Mutating a nanobody against Agrobacterium vitis chorismate mutase

The target is chorismate mutase from Agrobacterium vitis: MPMTNMSDFRQRIDDIDRKIIELLSERFTVVREVGLFKRQHGIPVMQPERVRSVLENRALQAEQAGLSPELVRQLWTLFIEEACRMEEAV

The starting binder is this nanobody (VHH): QVQLVEYGGGSVQAGGYLRLSCVASGSISSIYLMGWYRQAPGKERELVASIFLLGFTSYADSVKGRFTISRDNAKNTVYLQMNSLKPEDTAVYYCAADTYSSPVSAYWGQGTQVTVSS

Co-folded model of the target and the binder:
Amino acid sequence: MPMTNMSDFRQRIDDIDRKIIELLSERFTVVREVGLFKRQHGIPVMQPERVRSVLENRALQAEQAGLSPELVRQLWTLFIEEACRMEEAV
Amino acid sequence: QVQLVEYGGGSVQAGGYLRLSCVASGSISSIYLMGWYRQAPGKERELVASIFLLGFTSYADSVKGRFTISRDNAKNTVYLQMNSLKPEDTAVYYCAADTYSSPVSAYWGQGTQVTVSS
Repeated sequence: MPMTNMSDFRQRIDDIDRKIIELLSERFTVVREVGLFKRQHGIPVMQPERVRSVLENRALQAEQAGLSPELVRQLWTLFIEEACRMEEAV
Repeated sequence: QVQLVEYGGGSVQAGGYLRLSCVASGSISSIYLMGWYRQAPGKERELVASIFLLGFTSYADSVKGRFTISRDNAKNTVYLQMNSLKPEDTAVYYCAADTYSSPVSAYWGQGTQVTVSS
């Protein structure tokens, strides 16, 4: 099977994107559990110092994986905002 | 390379209101979070309200229902509407911005004084 066409590439990306969505769903399931824990223990949802630390750690992981640290910081700002929203809503 | 300038501080009587604004300039495209902090004499600086890039807002318990944070992206300005002010709200209020391109620490404004007399 040496020949590859654009349809094959699109299918491979679609399959990976499906897995990414599944992993995000799993991540947000844990986030809801974190929200319940924070509520039970009186811990604030919004912790700017922790947000900064998370972004830096993900940027380091991105660099080691050959991904743009800047792209990964942007992605995680969106994930963190949604996580804060979910934690507040529990 | 972000500059923040606060406006709108002043003196009011208890029960009054003030509206603070914070104008951001410079390399602002990577700002993902802006917030208002306050520091009263002899106390540590505390987060009062924050707003994320997509509009999620958060408030300290002591100000919930009285303060509202909002943003005008066209003007690169964040506002803090402060209603039902109490003497305990007296503090220097600071605007802060967090960027994903410089994640070590926030950028800070110079602060604006809010004084609430009983």

The site is mostly helical. One target stretch supplies P48, V51, R52, L55 and E56, another runs from R73 to E88, and a loop adds V45 and M46. The nanobody meets it with all three CDRs and some framework. Numbering is sequential along each chain, not an antibody scheme. All structures and binding effects here are computed, not measured. Each round mutates the parent, meaning the best design so far.

Round 1 makes F56E in CDR2, and predicted binding is essentially unchanged, so the parent stays. Phenylalanine lies against target E81, C84, R85 and E88. Glutamate holds on to E81 and R85 only, keeping the backbone hydrogen bond to E81. Target E88 trades a salt bridge with binder K64 for a hydrogen bond with binder S58, so losses and gains may roughly cancel.

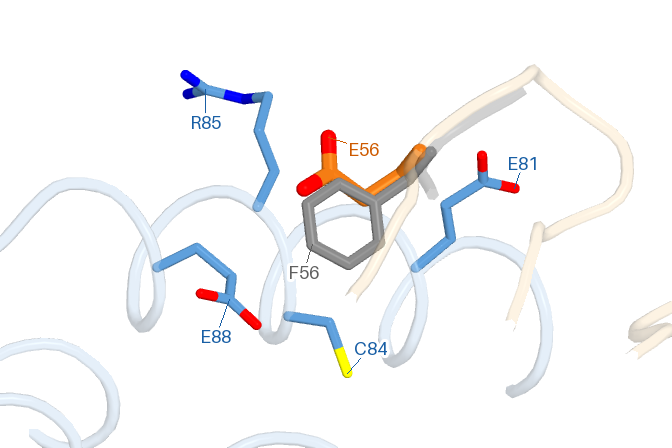
F56E beside target E81, C84, R85 and E88, with the old side chain gray, the new one orange and target residues blue. In every panel, a dashed line is a polar contact in that particular model; the text follows the consensus of the predictions, so the two can differ.

In round 2, Y32Q in CDR1 sends computed binding sharply down. The tyrosine rests on target V51, L55 and T77, a largely nonpolar patch. With glutamine the complex cannot be placed reliably, which suggests that a flexible amide is a poor substitute for the ring.

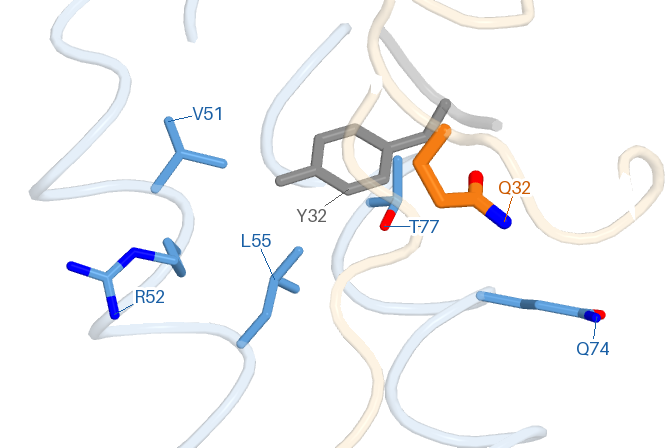
Y32Q with target V51, R52, L55, Q74 and T77.

Round 3, F56W, is predicted to strengthen binding and becomes the parent. Tryptophan keeps the phenylalanine's contacts, reaches target V45 and M46, and hydrogen bonds to target E88. Binder L33 also picks up target P48. The larger ring and its NH donor appear to outweigh the loss of binder K64's salt bridge and of binder F52's contact with target C84.

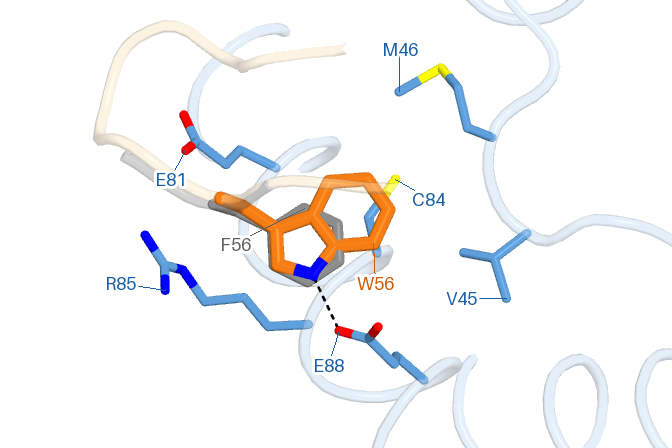
F56W among target V45, M46, E81, C84, R85 and E88.

With D98E in CDR3, round 4, predicted binding is reduced. Either acid forms a salt bridge with target R52, but binder L33 now slips off target P48. The extra methylene may shift how the nanobody sits, and aspartate stays.

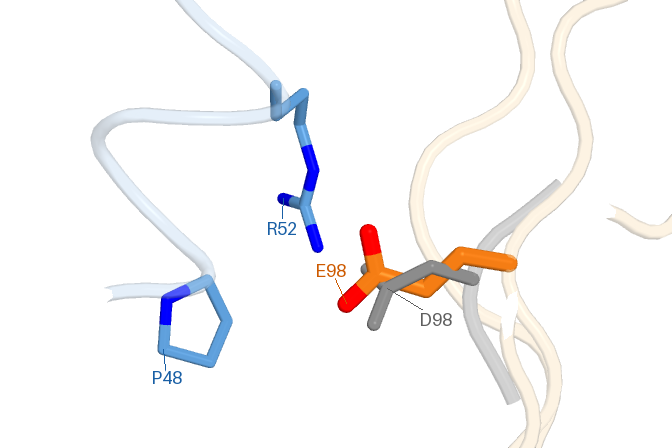
D98E near target P48 and R52.

Round 5 brings P103L in CDR3, and computed binding goes up. In the current parent the proline touches target E56, whereas leucine spans target R52, L55 and E56. It probably covers more nonpolar surface, including the carbon stems of the charged residues. The parent is now F56W/P103L.

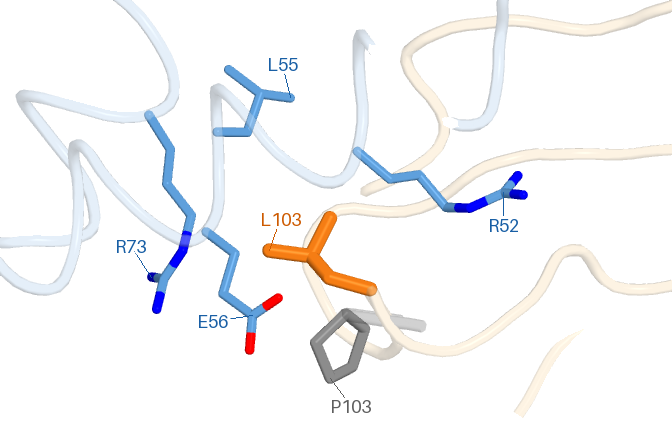
P103L with target R52, L55, E56 and R73.

F52I in CDR2, round 6, is predicted to weaken binding greatly. The phenylalanine nestles among target M46, T77, I80 and E81, between loop and helix. The mutant has no dependable docked structure, perhaps because a shorter, branched side chain cannot fill the space of a flat ring.

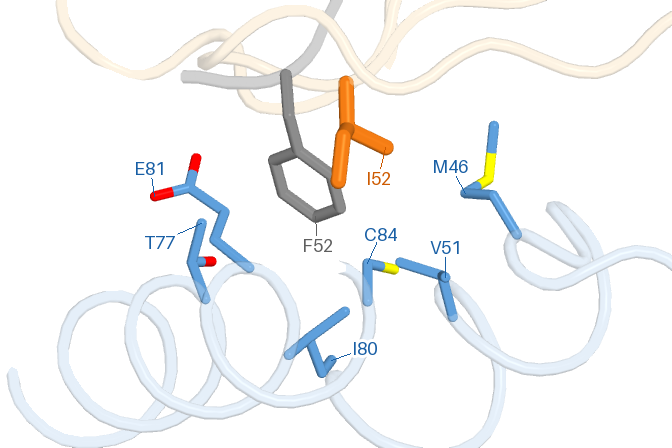
F52I amid target M46, V51, T77, I80, E81 and C84.

Round 7 tries W56E, and predicted binding is much reduced. Glutamate gives up target V45, M46, C84 and E88, while binder L53 loses its contacts with target T77 and E81. Binder S58 and K64 engage E88 instead, and binder F52 regains C84, apparently without compensating. The same glutamate is neutral in round 1, but there it only has to match phenylalanine.

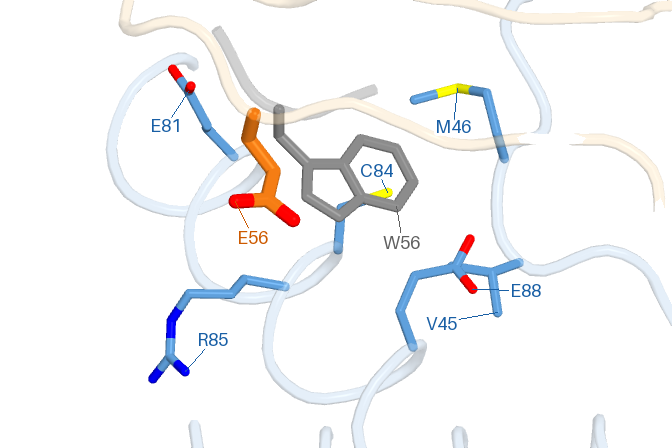
W56E with target V45, M46, E81, C84, R85 and E88.

In round 8, Y100S in CDR3 takes computed binding down steeply. Tyrosine lies along target R73, Q74 and T77 and hydrogen bonds to T77. Serine finds hydrogen bonds to target E70 and, through the backbone, R73, but leaves Q74 and T77 behind. Other contacts go too, including binder W56's hydrogen bond to target E88. New polar bonds seem unable to replace the ring's coverage.

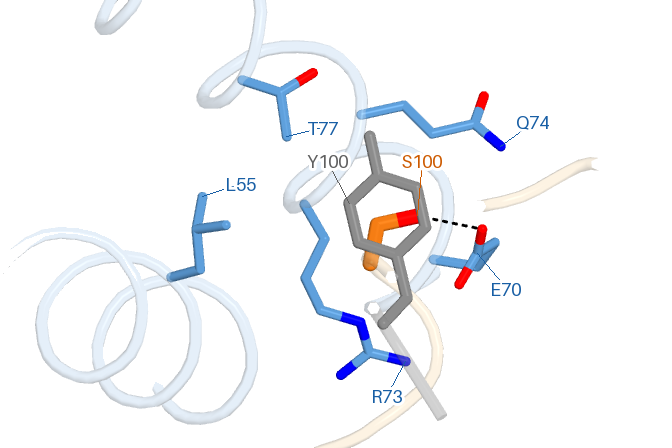
Y100S beside target L55, E70, R73, Q74 and T77.

Round 9 makes Y100W, and predicted binding is improved. Tryptophan meets the same target residues, R73, Q74 and T77, and also hydrogen bonds to T77. The contacts alone do not explain the gain, though a broader ring may cover that surface more fully. The parent becomes F56W/Y100W/P103L.

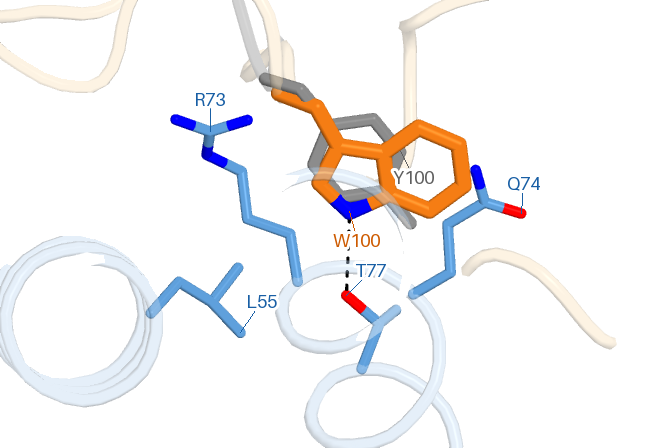
Y100W beside target L55, R73, Q74 and T77.

D98N, in round 10, is predicted to weaken binding severely. Asparagine is about the size of aspartate but neutral, and the salt bridge to target R52 disappears with no lasting contact in its place. Binder L103 also lets go of target R52 and L55, and binder Y32 of target V51. Taken with D98E, this suggests that both charge and reach matter, charge more so.

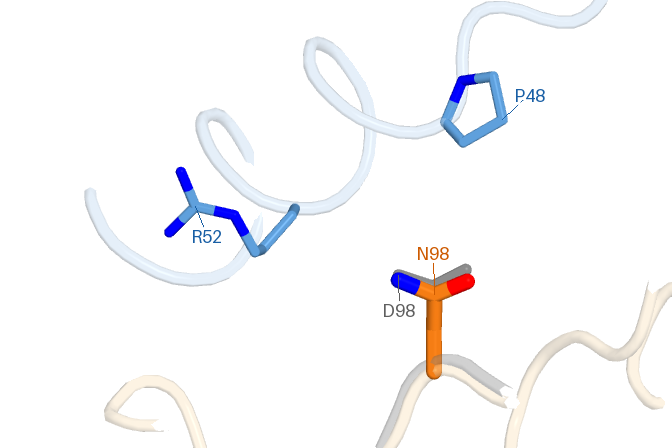
D98N near target P48 and R52.

Round 11, L103M, leaves predicted binding about level, and leucine is kept. Methionine makes no consistent contact where leucine touches target R52, L55 and E56, and binder Y32 loses target V51. Why these losses cost so little is not evident from the contacts.

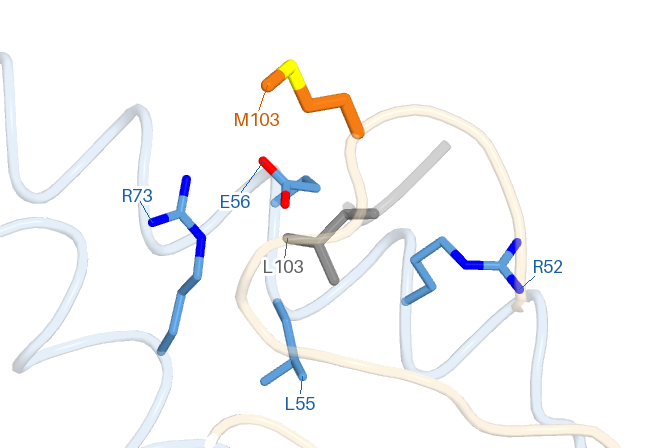
L103M with target R52, L55, E56 and R73.

With F52Y in round 12, computed binding goes far down. Tyrosine adds only a hydroxyl to the ring that sits against target M46, T77, I80 and E81, yet the binding mode becomes uncertain. There may be neither room nor a hydrogen bonding partner for that group.

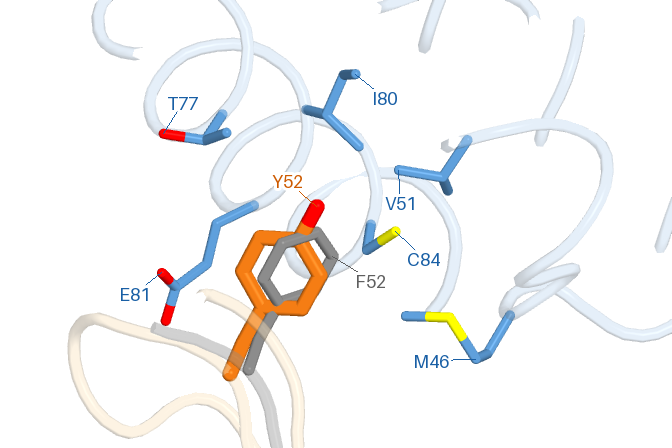
F52Y amid target M46, V51, T77, I80, E81 and C84.

Round 13 puts G55H into CDR2, and predicted binding is heavily reduced. The glycine makes a backbone hydrogen bond to target E81, while the mutant gives no trustworthy arrangement to inspect. Glycine allows backbone angles that other residues resist, so histidine may distort the loop or simply crowd it.

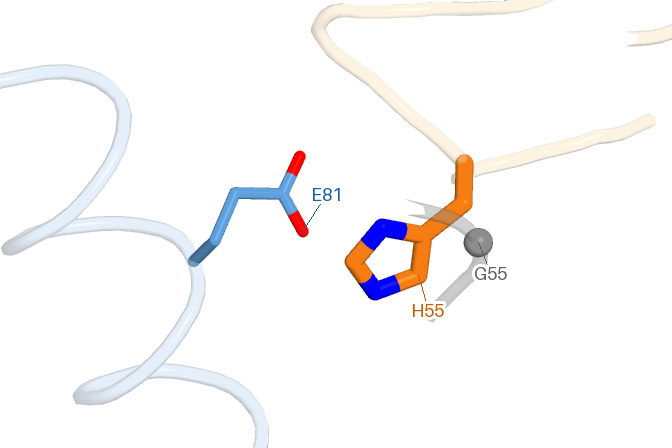
G55H next to target E81.

Y32I, round 14, is predicted to weaken binding by a wide margin. As with glutamine, replacing the ring on target V51, L55 and T77 leaves the docking unresolved. Isoleucine is nonpolar, so hydrophobicity alone seems insufficient, and the tyrosine's size or flat shape probably matters.

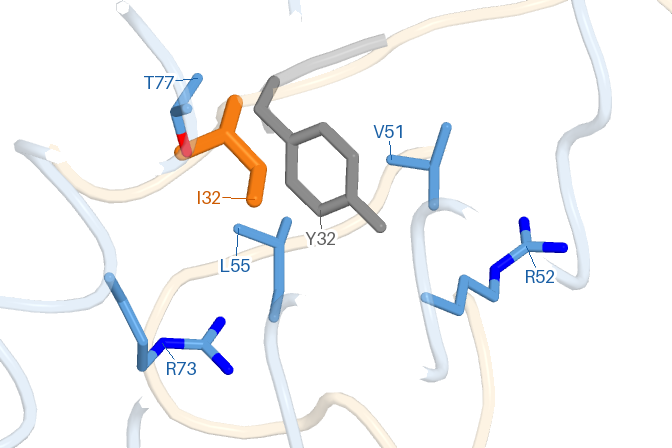
Y32I with target V51, R52, L55, R73 and T77.

In round 15, V104I in CDR3 makes no real difference to computed binding and is not carried forward. Both side chains only graze target R52, so an added carbon presumably has little to act on.

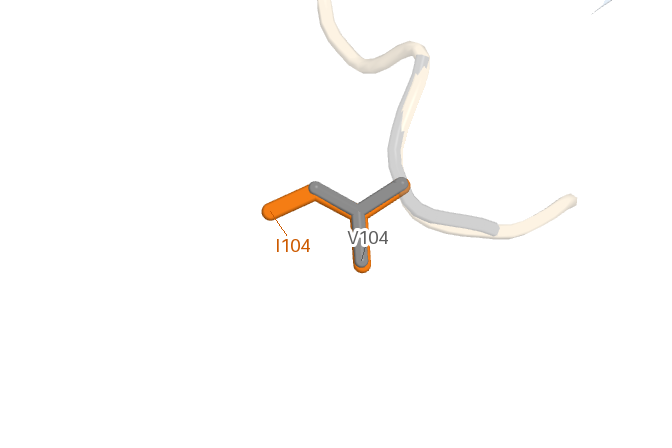
V104I, with no target residue close enough to be drawn.

Round 16 makes F52W, and predicted binding is greatly reduced. Tryptophan keeps target M46, I80 and E81 and exchanges T77 for V51. Although binder W100 gains a hydrogen bond to target E70, binder L33 and L53 come off target P48 and T77 respectively, and binder W56 loses its hydrogen bond to target E88. The extra bulk plausibly pushes its neighbors out of position.

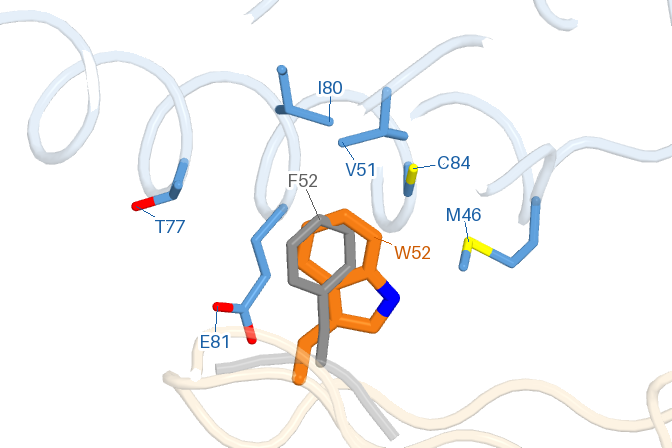
F52W amid target M46, V51, T77, I80, E81 and C84.

With L53P in CDR2, round 17, computed binding goes down substantially. Proline still touches target T77, but the leucine's backbone hydrogen bond to target E81 is gone, as might be expected of a residue with no backbone NH. Binder W100 also loses T77 and binder L33 loses target P48, suggesting that the disturbance spreads to the other loops.

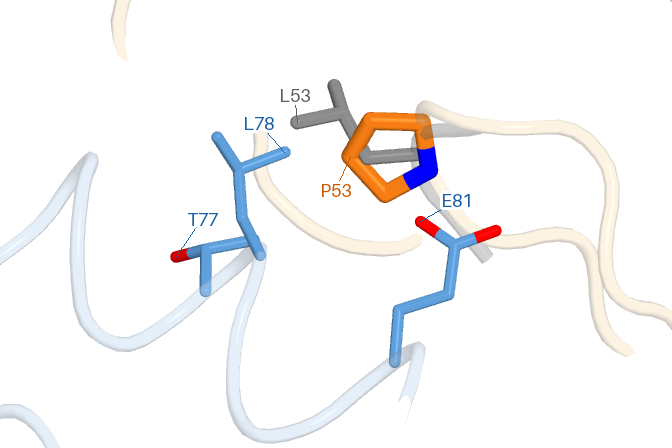
L53P beside target T77, L78 and E81.

The best design overall is F56W/Y100W/P103L, with a confidently modelled interface and predicted binding far stronger than at the start: QVQLVEYGGGSVQAGGYLRLSCVASGSISSIYLMGWYRQAPGKERELVASIFLLGWTSYADSVKGRFTISRDNAKNTVYLQMNSLKPEDTAVYYCAADTWSSLVSAYWGQGTQVTVSS

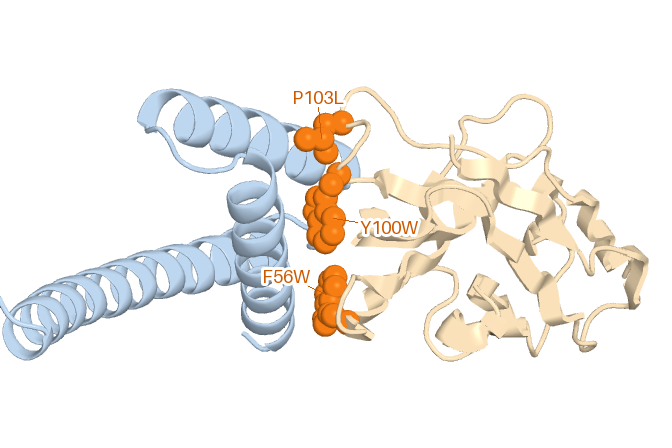
The whole final complex, target pale blue and binder pale orange, with the side chains from F56W/Y100W/P103L as orange spheres.

For this target, the predictions favor tryptophan at binder 56, reaching from the target's V45 and M46 to E88, and at binder 100, along target R73, Q74 and T77. Leucine is preferred to proline at binder 103, with methionine about as good, while valine and isoleucine serve equally at the peripheral 104.

They also favor keeping the binder's Y32 on its nonpolar patch, F52 between the target's loop and helix, the short acid D98 opposite target R52, and the backbone of binder 53 to 56 hydrogen bonded to target E81. The changes to avoid in the binder are giving up the rings at 32, 56 or 100, making 52 smaller, larger or more polar, neutralizing or lengthening 98, and putting proline at 53 or a bulky residue such as histidine at 55.